How does an antibody grip a surface made largely of polar and charged side chains? Each group it buries gives up water and needs a suitable partner in return. That is the problem posed by this site on a nucleotidyltransferase substrate binding protein from Dialister, where helices and an adjoining loop present histidines, acids and bases close together. Every structure and effect here is predicted, and none is measured.

Target: MEKLQVQLRQAGQTLAKFHELAVKEELSDIERDAMIHRFILSYDVLWHCAHDHLLNRHGLDAPTPKRAILDCKALGLIDEKLAEEAIVMNDLRHKATRLGQTGDDPDEVAKEVRKYDLRLQDWLKQLQEKVSG

Starting antibody Fv: VH: QVQLVESGPGLVQPSQSLSITCTVSGFSLTDYAVHWVRQSPGKGLEWLGVIGGEGKTNYNAAFISRLSITKDNSKSQVFFKMNSLQPNDTAVYYCDRLETPSDPERYWGQGTLVTVSA VL: DVLMTQSPLSLPVSLGDQASISCRSSQTLEDDYGESLLEWYLQKPGQSPKLLIYKVSNRAYGVPDRFSGSGSGTDFTLKISRVEAEDLGVYYCFQRFYNPYTFGGGTKLEIK

Computed backbone of the complex, before any changes:
């Protein structure tokens, strides 16, 4: 089992934990905060998988999530629509990490991150397809 | 355990080509990029280039006209070739495996000294 | 290319002293989120360089907590709170934000 294949399997486990909370209609404050945190973890694990693929397979050491997304698009590892949404998710991830510092409403951030559950799954799927084949 | 070992000629005449072999163990060259760095008294540490698991290369622009990195995955070997050596190319040459910047490790070979006679 | 300028070039110390090493880049190393892809390496005599610090302030595995990194943008500092004999050698900063990746010229930490 190669390192990247192991990372993608572990990414699937991380995304599954986010999904468990994202599909619940009612969340306690603790569950809401956990869901937001799991979104951050899910985004980070996916962009790290993308980064490692670019570095190890293509010799491209993308210095930021945005550069990694753009390089993946240019190489056909993800499609253009997903690349656009991954950039938007990156902005949302930053908003989520700064909750409590910015005055943003955690309930509104929770609504926003929940919308991306299926898009994170699609990102994982597109990366898995390119690693496998 | 991850290991990289450089094997080079030691002494090279001016204007000739340098060839160094990096033999790796503990990982597959199809899964990891291998970088080349040299260290000289005059210029210190310089990154030279990289070859990825699928054979794509990126070279430092200062060296691109005379540098070629190739590999043989089945032998676990990476080949570094640099043409038109001059005395200021005298350096210790390293191959290394550089990991992600978010949780990096870097595995260096021991280096091989290449001297270009004056 | 991004020029990485270290100072001082040589830093004589007594054991137990604090040491401070500066690295300045000719361009910002910050990503869109304020993180800088700046690493510190120690090369002991006869050895290959070893990673000490990544992303400015994160200690690599096994690196003692007397090593700390700080800085942002173009100005970075490595501090050693109490220098031990095993800390002697040459310190290099390294940027991996721009291709080609570049190293600083080195700072030799040595006994007075």
């Amino acid at each position: 089992m190669e390192k990247l294949q192991v990372q993608l399997r572990q990414a699937g486990q991380t995304l599954a934990k986010f999904h468990e909370l994202a599909v619940k209609e009612e969340l306690s404050d603790i569950e809401r905060d956990a869901m937001i945190h799991r979104f951050i973890l899910s985004y980070d694990v996916l962009w790290h998988c993308a980064h490692d693929h670019l570095l190890n397979r293509h010799g491209l050491d993308a210095p930021t999530p945005k550069r990694a997304i753009l390089d993946c698009k240019a190489l056909g590892l993800i499609d253009e629509k997903l690349a656009e949404e991954a950039i938007v998710m990156n902005d949302l991830r930053h908003k989520a990490t700064r909750l409590g510092q910015t005055g943003d409403d955690p309930d509104e951030v929770a609504k926003e991150v929940r919308k991306y559950d299926l898009r994170l799954q699609d990102w994982l799927k597109q990366l898995q397809e390119k690693v496998s084949g | 355990q991850v290991q990289l070992v450089e094997s080079g000629p030691g002494l090279v005449q001016p204007s000739q080509s340098l060839s160094i072999t990096c033999t790796v163990s503990g990982f597959s060259l199809t899964d990891y990029a291998v970088h080349w760095v040299r260290q000289s008294p005059g210029k210190g540490l310089e990154w030279l280039g990289v070859i990825g698991g699928e054979g794509k290369t990126n070279y430092n622009a200062a060296f691109i006209s005379r540098l070629s990195i190739t590999k043989d995955n089945s032998k676990s070997q990476v080949f570094f070739k640099m043409n038109s050596l001059q005395p200021n190319d005298t350096a210790v040459y390293y191959c290394d495996r550089l990991e992600t910047p978010s949780d990096p490790e870097r595995y260096w070979g021991q280096g091989t000294l290449v001297t270009v006679s004056a | 290319d991004v020029l990485m300028t270290q100072s001082p070039l040589s830093l004589p110390v007594s054991l137990g002293d604090q040491a401070s090493i500066s690295c300045r880049s000719s361009q910002t190393l910050e990503d869109d989120y304020g993180e800088s892809l700046l690493e510190w390496y120690l090369q002991k005599p006869g050895q290959s360089p070893k990673l000490l610090i990544y992303k400015v302030s994160n200690r690599a595995y096994g690196v003692p907590d007397r090593f700390s990194g700080s800085g942002s943008g173009t100005d970075f500092t490595l501090k050693i709170s109490r220098v031990e004999a095993e800390d002697l050698g040459v310190y290099y900063c390294f940027q991996r934000f721009y291709n080609p990746y570049t190293f600083g010229g080195g700072t030799k930490l040595e006994i007075k």

H: and L: mark the binder's heavy and light chains, and residues without a prefix belong to the target. Numbering is sequential along each chain and follows no antibody scheme.

## Round 1: H:Gly52Ala and H:Glu54Asn

In CDR-H2, H:Gly52 grazes Asn56, Arg57 and Gly59, while H:Glu54 lies against Arg57, forming a salt bridge and a backbone hydrogen bond. The double swap is predicted to reduce affinity relative to the starting design. No reliable pose emerges, and this round alone cannot separate the two effects.

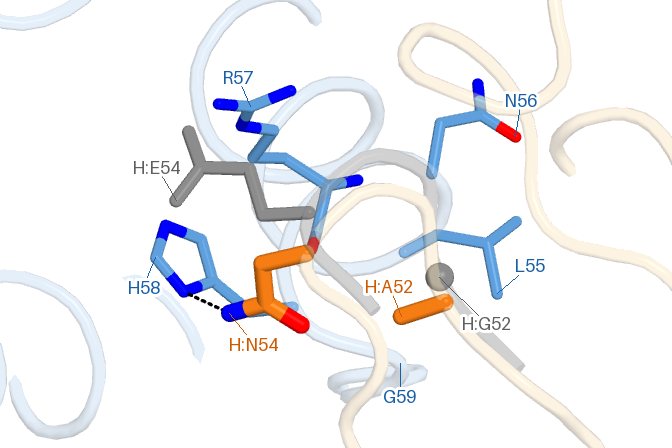
H:Gly52Ala and H:Glu54Asn beside Leu55 through Gly59, with old side chains gray, new ones orange and target residues blue. These views use one predicted model apiece and draw its polar contacts as dashes; a bond that most other predictions lack is treated as absent in the text.

## Round 2: H:Asn58Leu

H:Asn58, also in CDR-H2, hydrogen-bonds to the backbone of Gly59. Modelling the swap suggests much poorer binding. The variant cannot be placed with confidence, but leucine's inability to make that bond is a plausible cause.

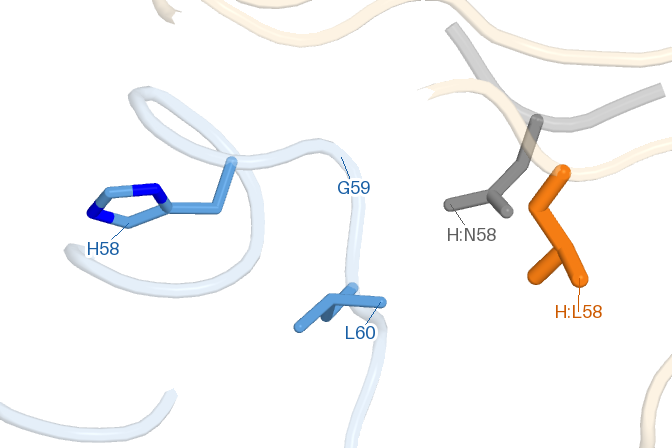
H:Asn58Leu near His58, Gly59 and Leu60.

## Round 3: H:Asp31Val

In CDR-H1, H:Asp31 makes a backbone hydrogen bond with Asn56 and rests against Glu2, another negative charge. With valine, the interface is expected to weaken. The pose is uncertain, so the cause is unclear; removing an apparent repulsion evidently need not help.

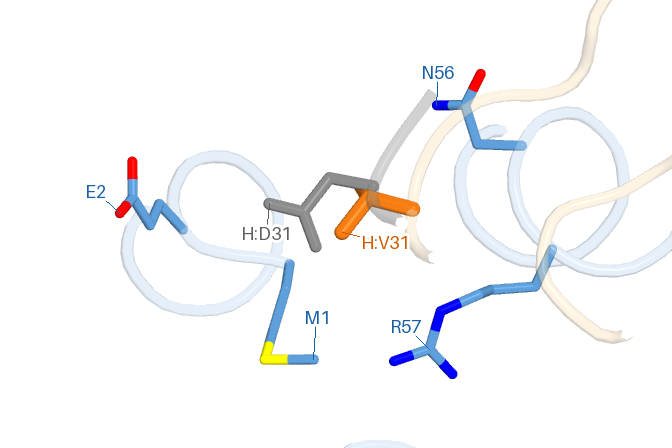
H:Asp31Val with Met1, Glu2, Asn56 and Arg57.

## Round 4: L:Phe97Leu

L:Phe97 in CDR-L3 covers Pro63 and Thr64. The computed verdict on leucine is a loss. There is no dependable structure to inspect, though a flat aromatic face may suit the proline ring better than a branched side chain does.

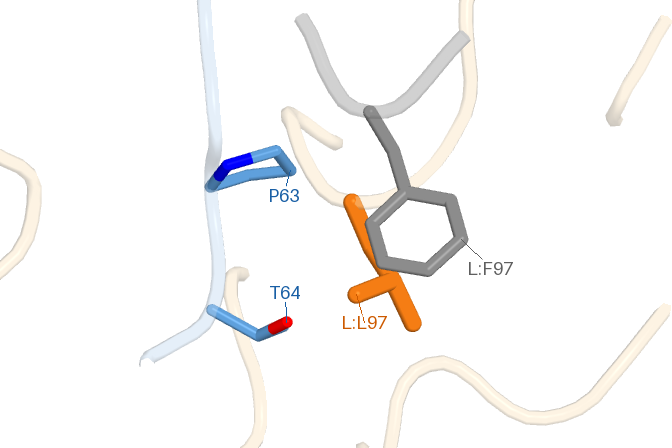
L:Phe97Leu beside Pro63 and Thr64.

## Round 5: H:Ala33His and H:Gly53Asp

H:Ala33 lightly contacts Leu55 and Asn56, and H:Gly53 bonds backbone to backbone with Asn56. With both swaps present, predicted binding appears greatly diminished. The model settles on no pose. Either larger side chain could crowd a place where the main chains approach closely.

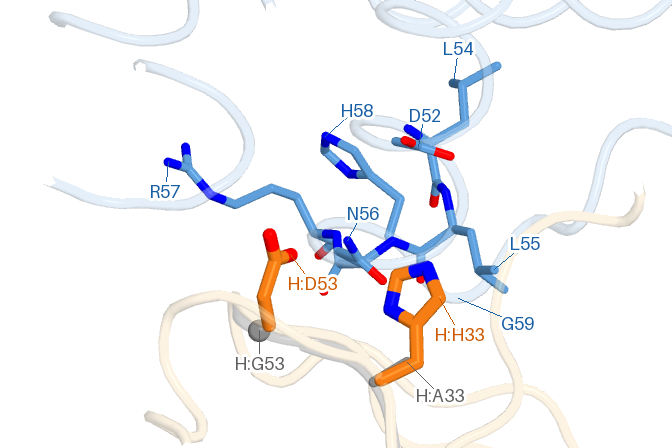
An overlay of H:Ala33His and H:Gly53Asp near Asp52 and Leu54 through Gly59.

## Round 6: H:Gly52Ala

This swap adds one methyl group where H:Gly52 skims Asn56, Arg57 and Gly59. Introduced alone into the starting binder, it is a large predicted improvement and gives the best design so far.

H:Ala52 nestles against His58, H:Gly53 gains a backbone hydrogen bond to Arg57, and H:Asp31 and H:Tyr32 reach Met1 and Asn56, respectively. The methyl probably fills a small gap and steadies the loop. That seems to outweigh losing the H:Glu54 salt bridge, the H:Asn58 bond to Gly59 and the packing of H:Lys56 against His58. The loss in round 1 now points to H:Glu54Asn.

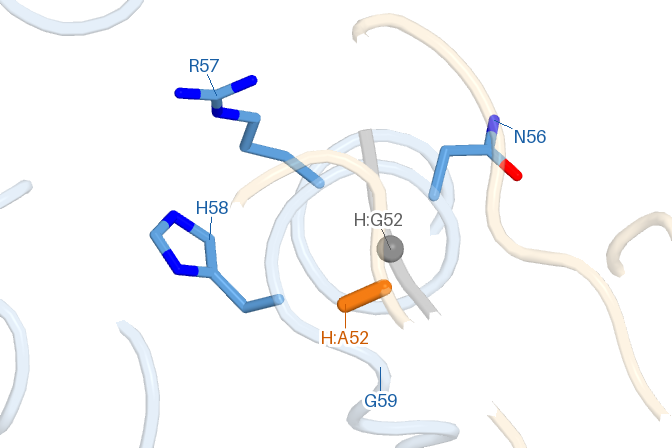
H:Gly52Ala with Asn56, Arg57, His58 and Gly59.

## Round 7: H:Lys56Leu and L:Phe97Trp

With H:Ala52 carried forward, H:Lys56 only brushes His58, while L:Phe97 rests on Pro63 and Thr64. The pair of swaps is predicted to reduce affinity sharply. No trustworthy pose results. Tryptophan may be too bulky, but the lost lysine could also matter.

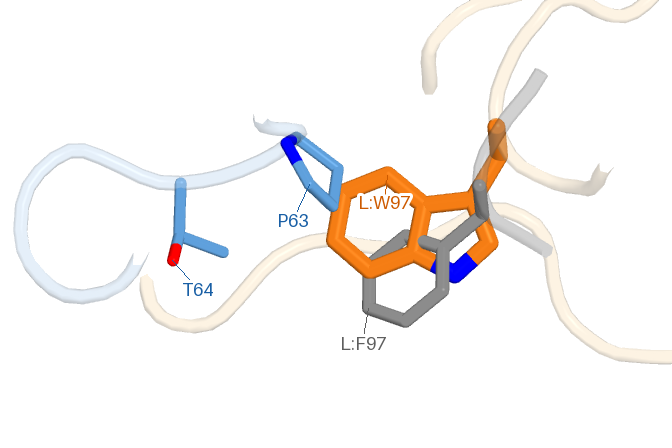
L:Phe97Trp beside Pro63 and Thr64.

## Round 8: H:Ser102Asp

In CDR-H3, H:Ser102 touches His48 and hydrogen-bonds to Asp52. The calculation suggests far poorer binding with aspartate. The new residue bonds to His48 but no longer to Asp52. The likely trouble is trading a hydroxyl donor for a negative charge near a target acid.

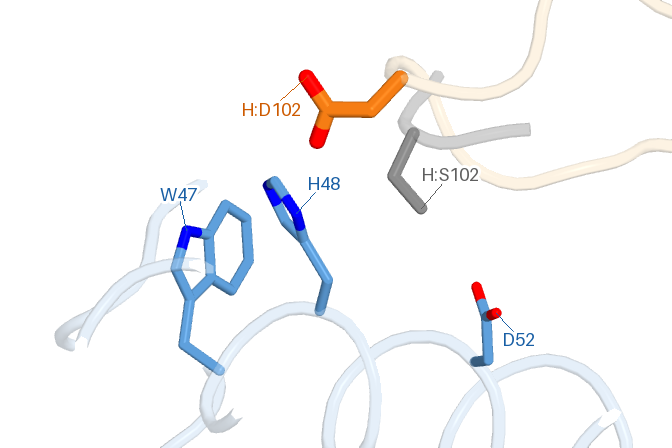
H:Ser102Asp with Trp47, His48 and Asp52.

## Round 9: H:Thr30Asp and H:Ala52Gly

H:Thr30 makes a backbone hydrogen bond to Arg57, and H:Ala52 sits against His58. Under these swaps, the modelled interface becomes much weaker. H:Asp30 keeps the bond, but glycine gives up the His58 packing, and two neighbouring contacts gained in round 6 disappear. The reversal probably explains much of the loss, despite a new salt bridge from L:Asp32 to Lys66, although H:Thr30Asp is not tested alone.

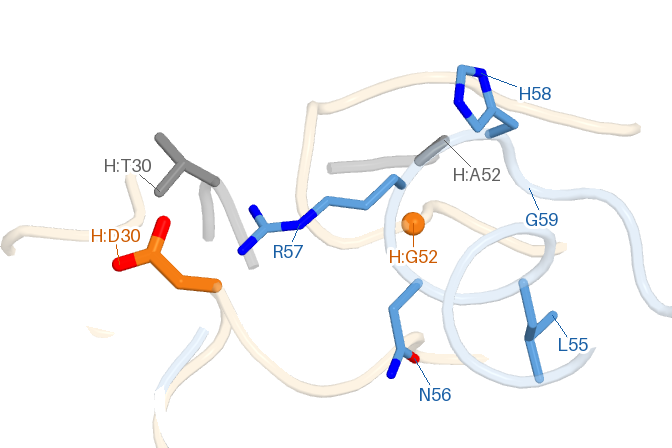
H:Thr30Asp and H:Ala52Gly near Leu55 through Gly59.

## Round 10: H:Asp31Gly and H:Gly53Arg

H:Asp31 contacts Met1, while the H:Gly53 backbone bonds to Asn56 and Arg57. The predicted verdict is a heavy loss. The binding geometry is unresolved, but as in round 5, there may be little room for a side chain at H:53. Neither round isolates that position.

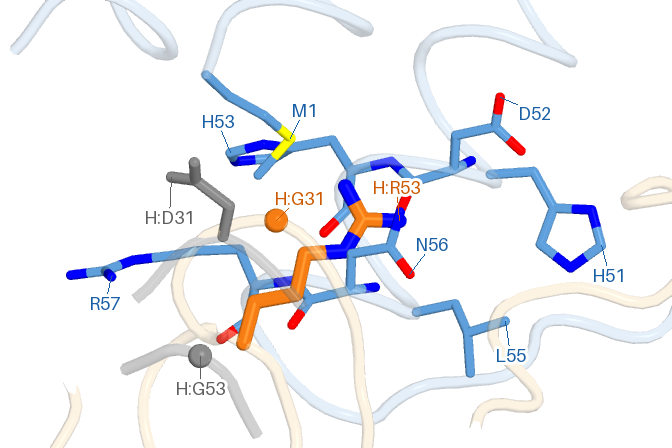
An overlay of H:Asp31Gly and H:Gly53Arg with target residues including Met1, Asn56 and Arg57.

## Round 11: H:Glu54Asp

H:Glu54 now lies against Arg57 and His58 and hydrogen-bonds to both. With aspartate present, computed binding appears much diminished. The hydrogen bonds survive, but packing against His58 does not. Since the charge is unchanged, glutamate's extra methylene probably supplies useful reach.

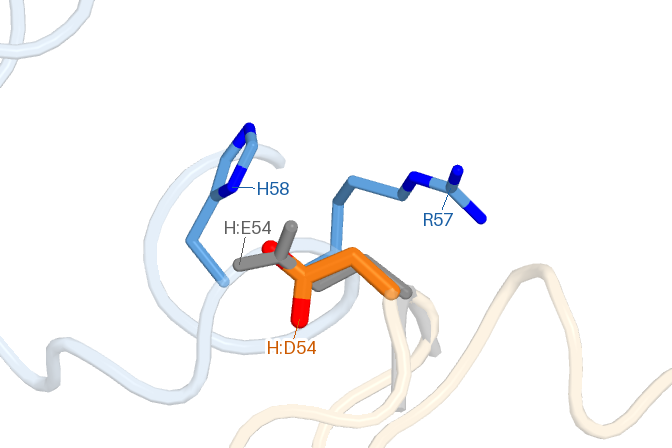
H:Glu54Asp beside Arg57 and His58.

## Round 12: H:Glu54Asn and H:Glu99Ile

H:Glu54 engages Arg57 and His58, and H:Glu99 in CDR-H3 forms a salt bridge with Lys3. Introduced together, these swaps are a major setback for predicted binding. The new contacts cannot be assigned reliably. Shortening H:54 is again a suspect, though isoleucine may contribute.

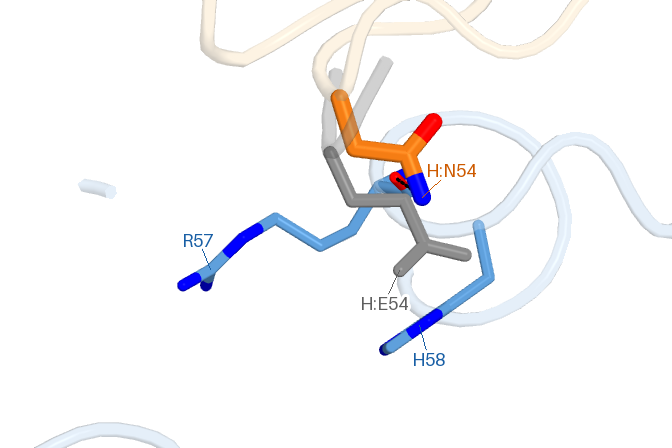
H:Glu54Asn beside Arg57 and His58.

## Round 13: H:Tyr32Trp and L:Asp31Glu

H:Tyr32 leans on Asn56, and L:Asp31 in CDR-L1 on Thr64. This variant is predicted to lower affinity greatly. Tryptophan adds contact with Lys3, and glutamate leaves Thr64 for a salt bridge with Arg67. Meanwhile H:Glu99 loses its bridge to Lys3, and H:Thr100 its packing against His51 and Leu55. The larger residues may disturb how CDR-H3 sits, but the contacts give no clear explanation.

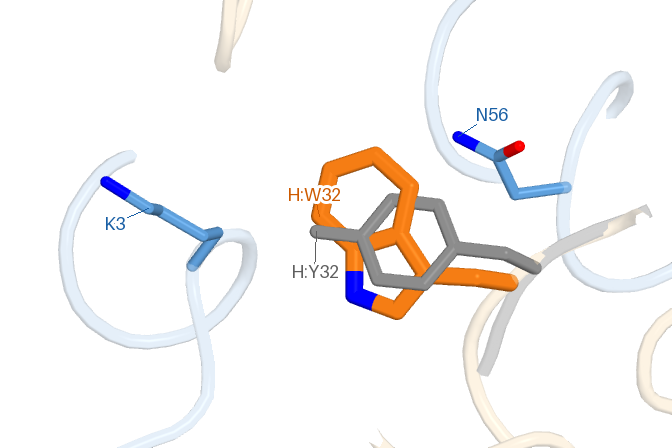
H:Tyr32Trp with Lys3 and Asn56.

## Round 14: H:Pro101Phe and L:Leu37Ile

H:Pro101 in CDR-H3 scarcely reaches His51, and L:Leu37 in CDR-L1 contacts Pro63. Modelling suggests far better binding, and both swaps are kept.

H:Phe101 spreads across Trp47, His48, His51 and Asp52, with a backbone hydrogen bond to Asp52, while L:Ile37 stays on Pro63. H:Leu98 gains contact with Leu55 and H:Ser102 with Gln7, although the H:Glu99 salt bridge is lost. Aromatic packing along the helix is a plausible reason for the gain, but neither swap is tested alone, so the credit belongs to the pair.

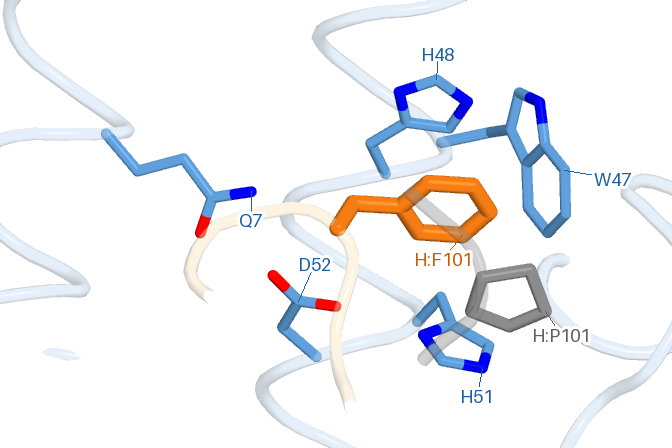
An overlay of H:Pro101Phe with Gln7, Trp47, His48, His51 and Asp52.

## What the target wants

The best design overall carries H:Gly52Ala, H:Pro101Phe and L:Leu37Ile. It has a confidently modelled interface and is predicted to bind far better than the start.

Final design: VH: QVQLVESGPGLVQPSQSLSITCTVSGFSLTDYAVHWVRQSPGKGLEWLGVIAGEGKTNYNAAFISRLSITKDNSKSQVFFKMNSLQPNDTAVYYCDRLETFSDPERYWGQGTLVTVSA VL: DVLMTQSPLSLPVSLGDQASISCRSSQTLEDDYGESILEWYLQKPGQSPKLLIYKVSNRAYGVPDRFSGSGSGTDFTLKISRVEAEDLGVYYCFQRFYNPYTFGGGTKLEIK

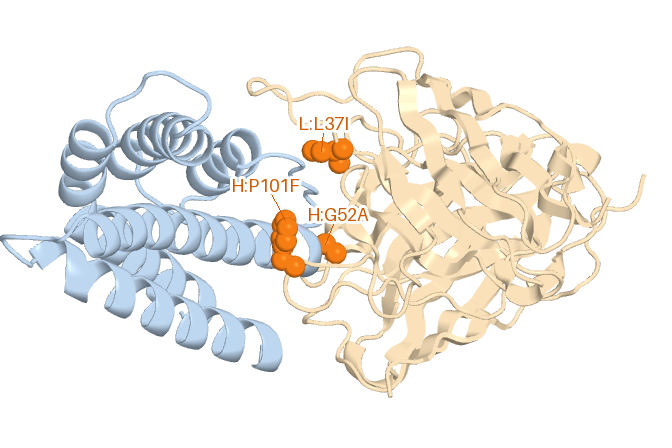
The whole final complex, with the target pale blue, the binder pale orange and side chains that differ from the start as orange spheres.

At the helix end formed by Asn56, Arg57 and His58, the predictions favor close backbone pairing, with alanine at H:52, glycine retained at H:53 and the full length of glutamate at H:54. Along Trp47 to Asp52, they favor a hydroxyl at H:102 and an aromatic ring at H:101, the latter seen only alongside isoleucine at L:37. On the target loop, the favored design keeps L:Phe97 over Pro63 and Thr64, and meets Asp61 with a salt bridge from L:Arg96 and a hydrogen bond from L:Tyr101.

The predictions argue against an acid at H:102, a shorter side chain at H:54, valine at H:31, and leucine at H:58 or L:97. More tentatively, they discourage bulk at H:53, where the two backbones meet.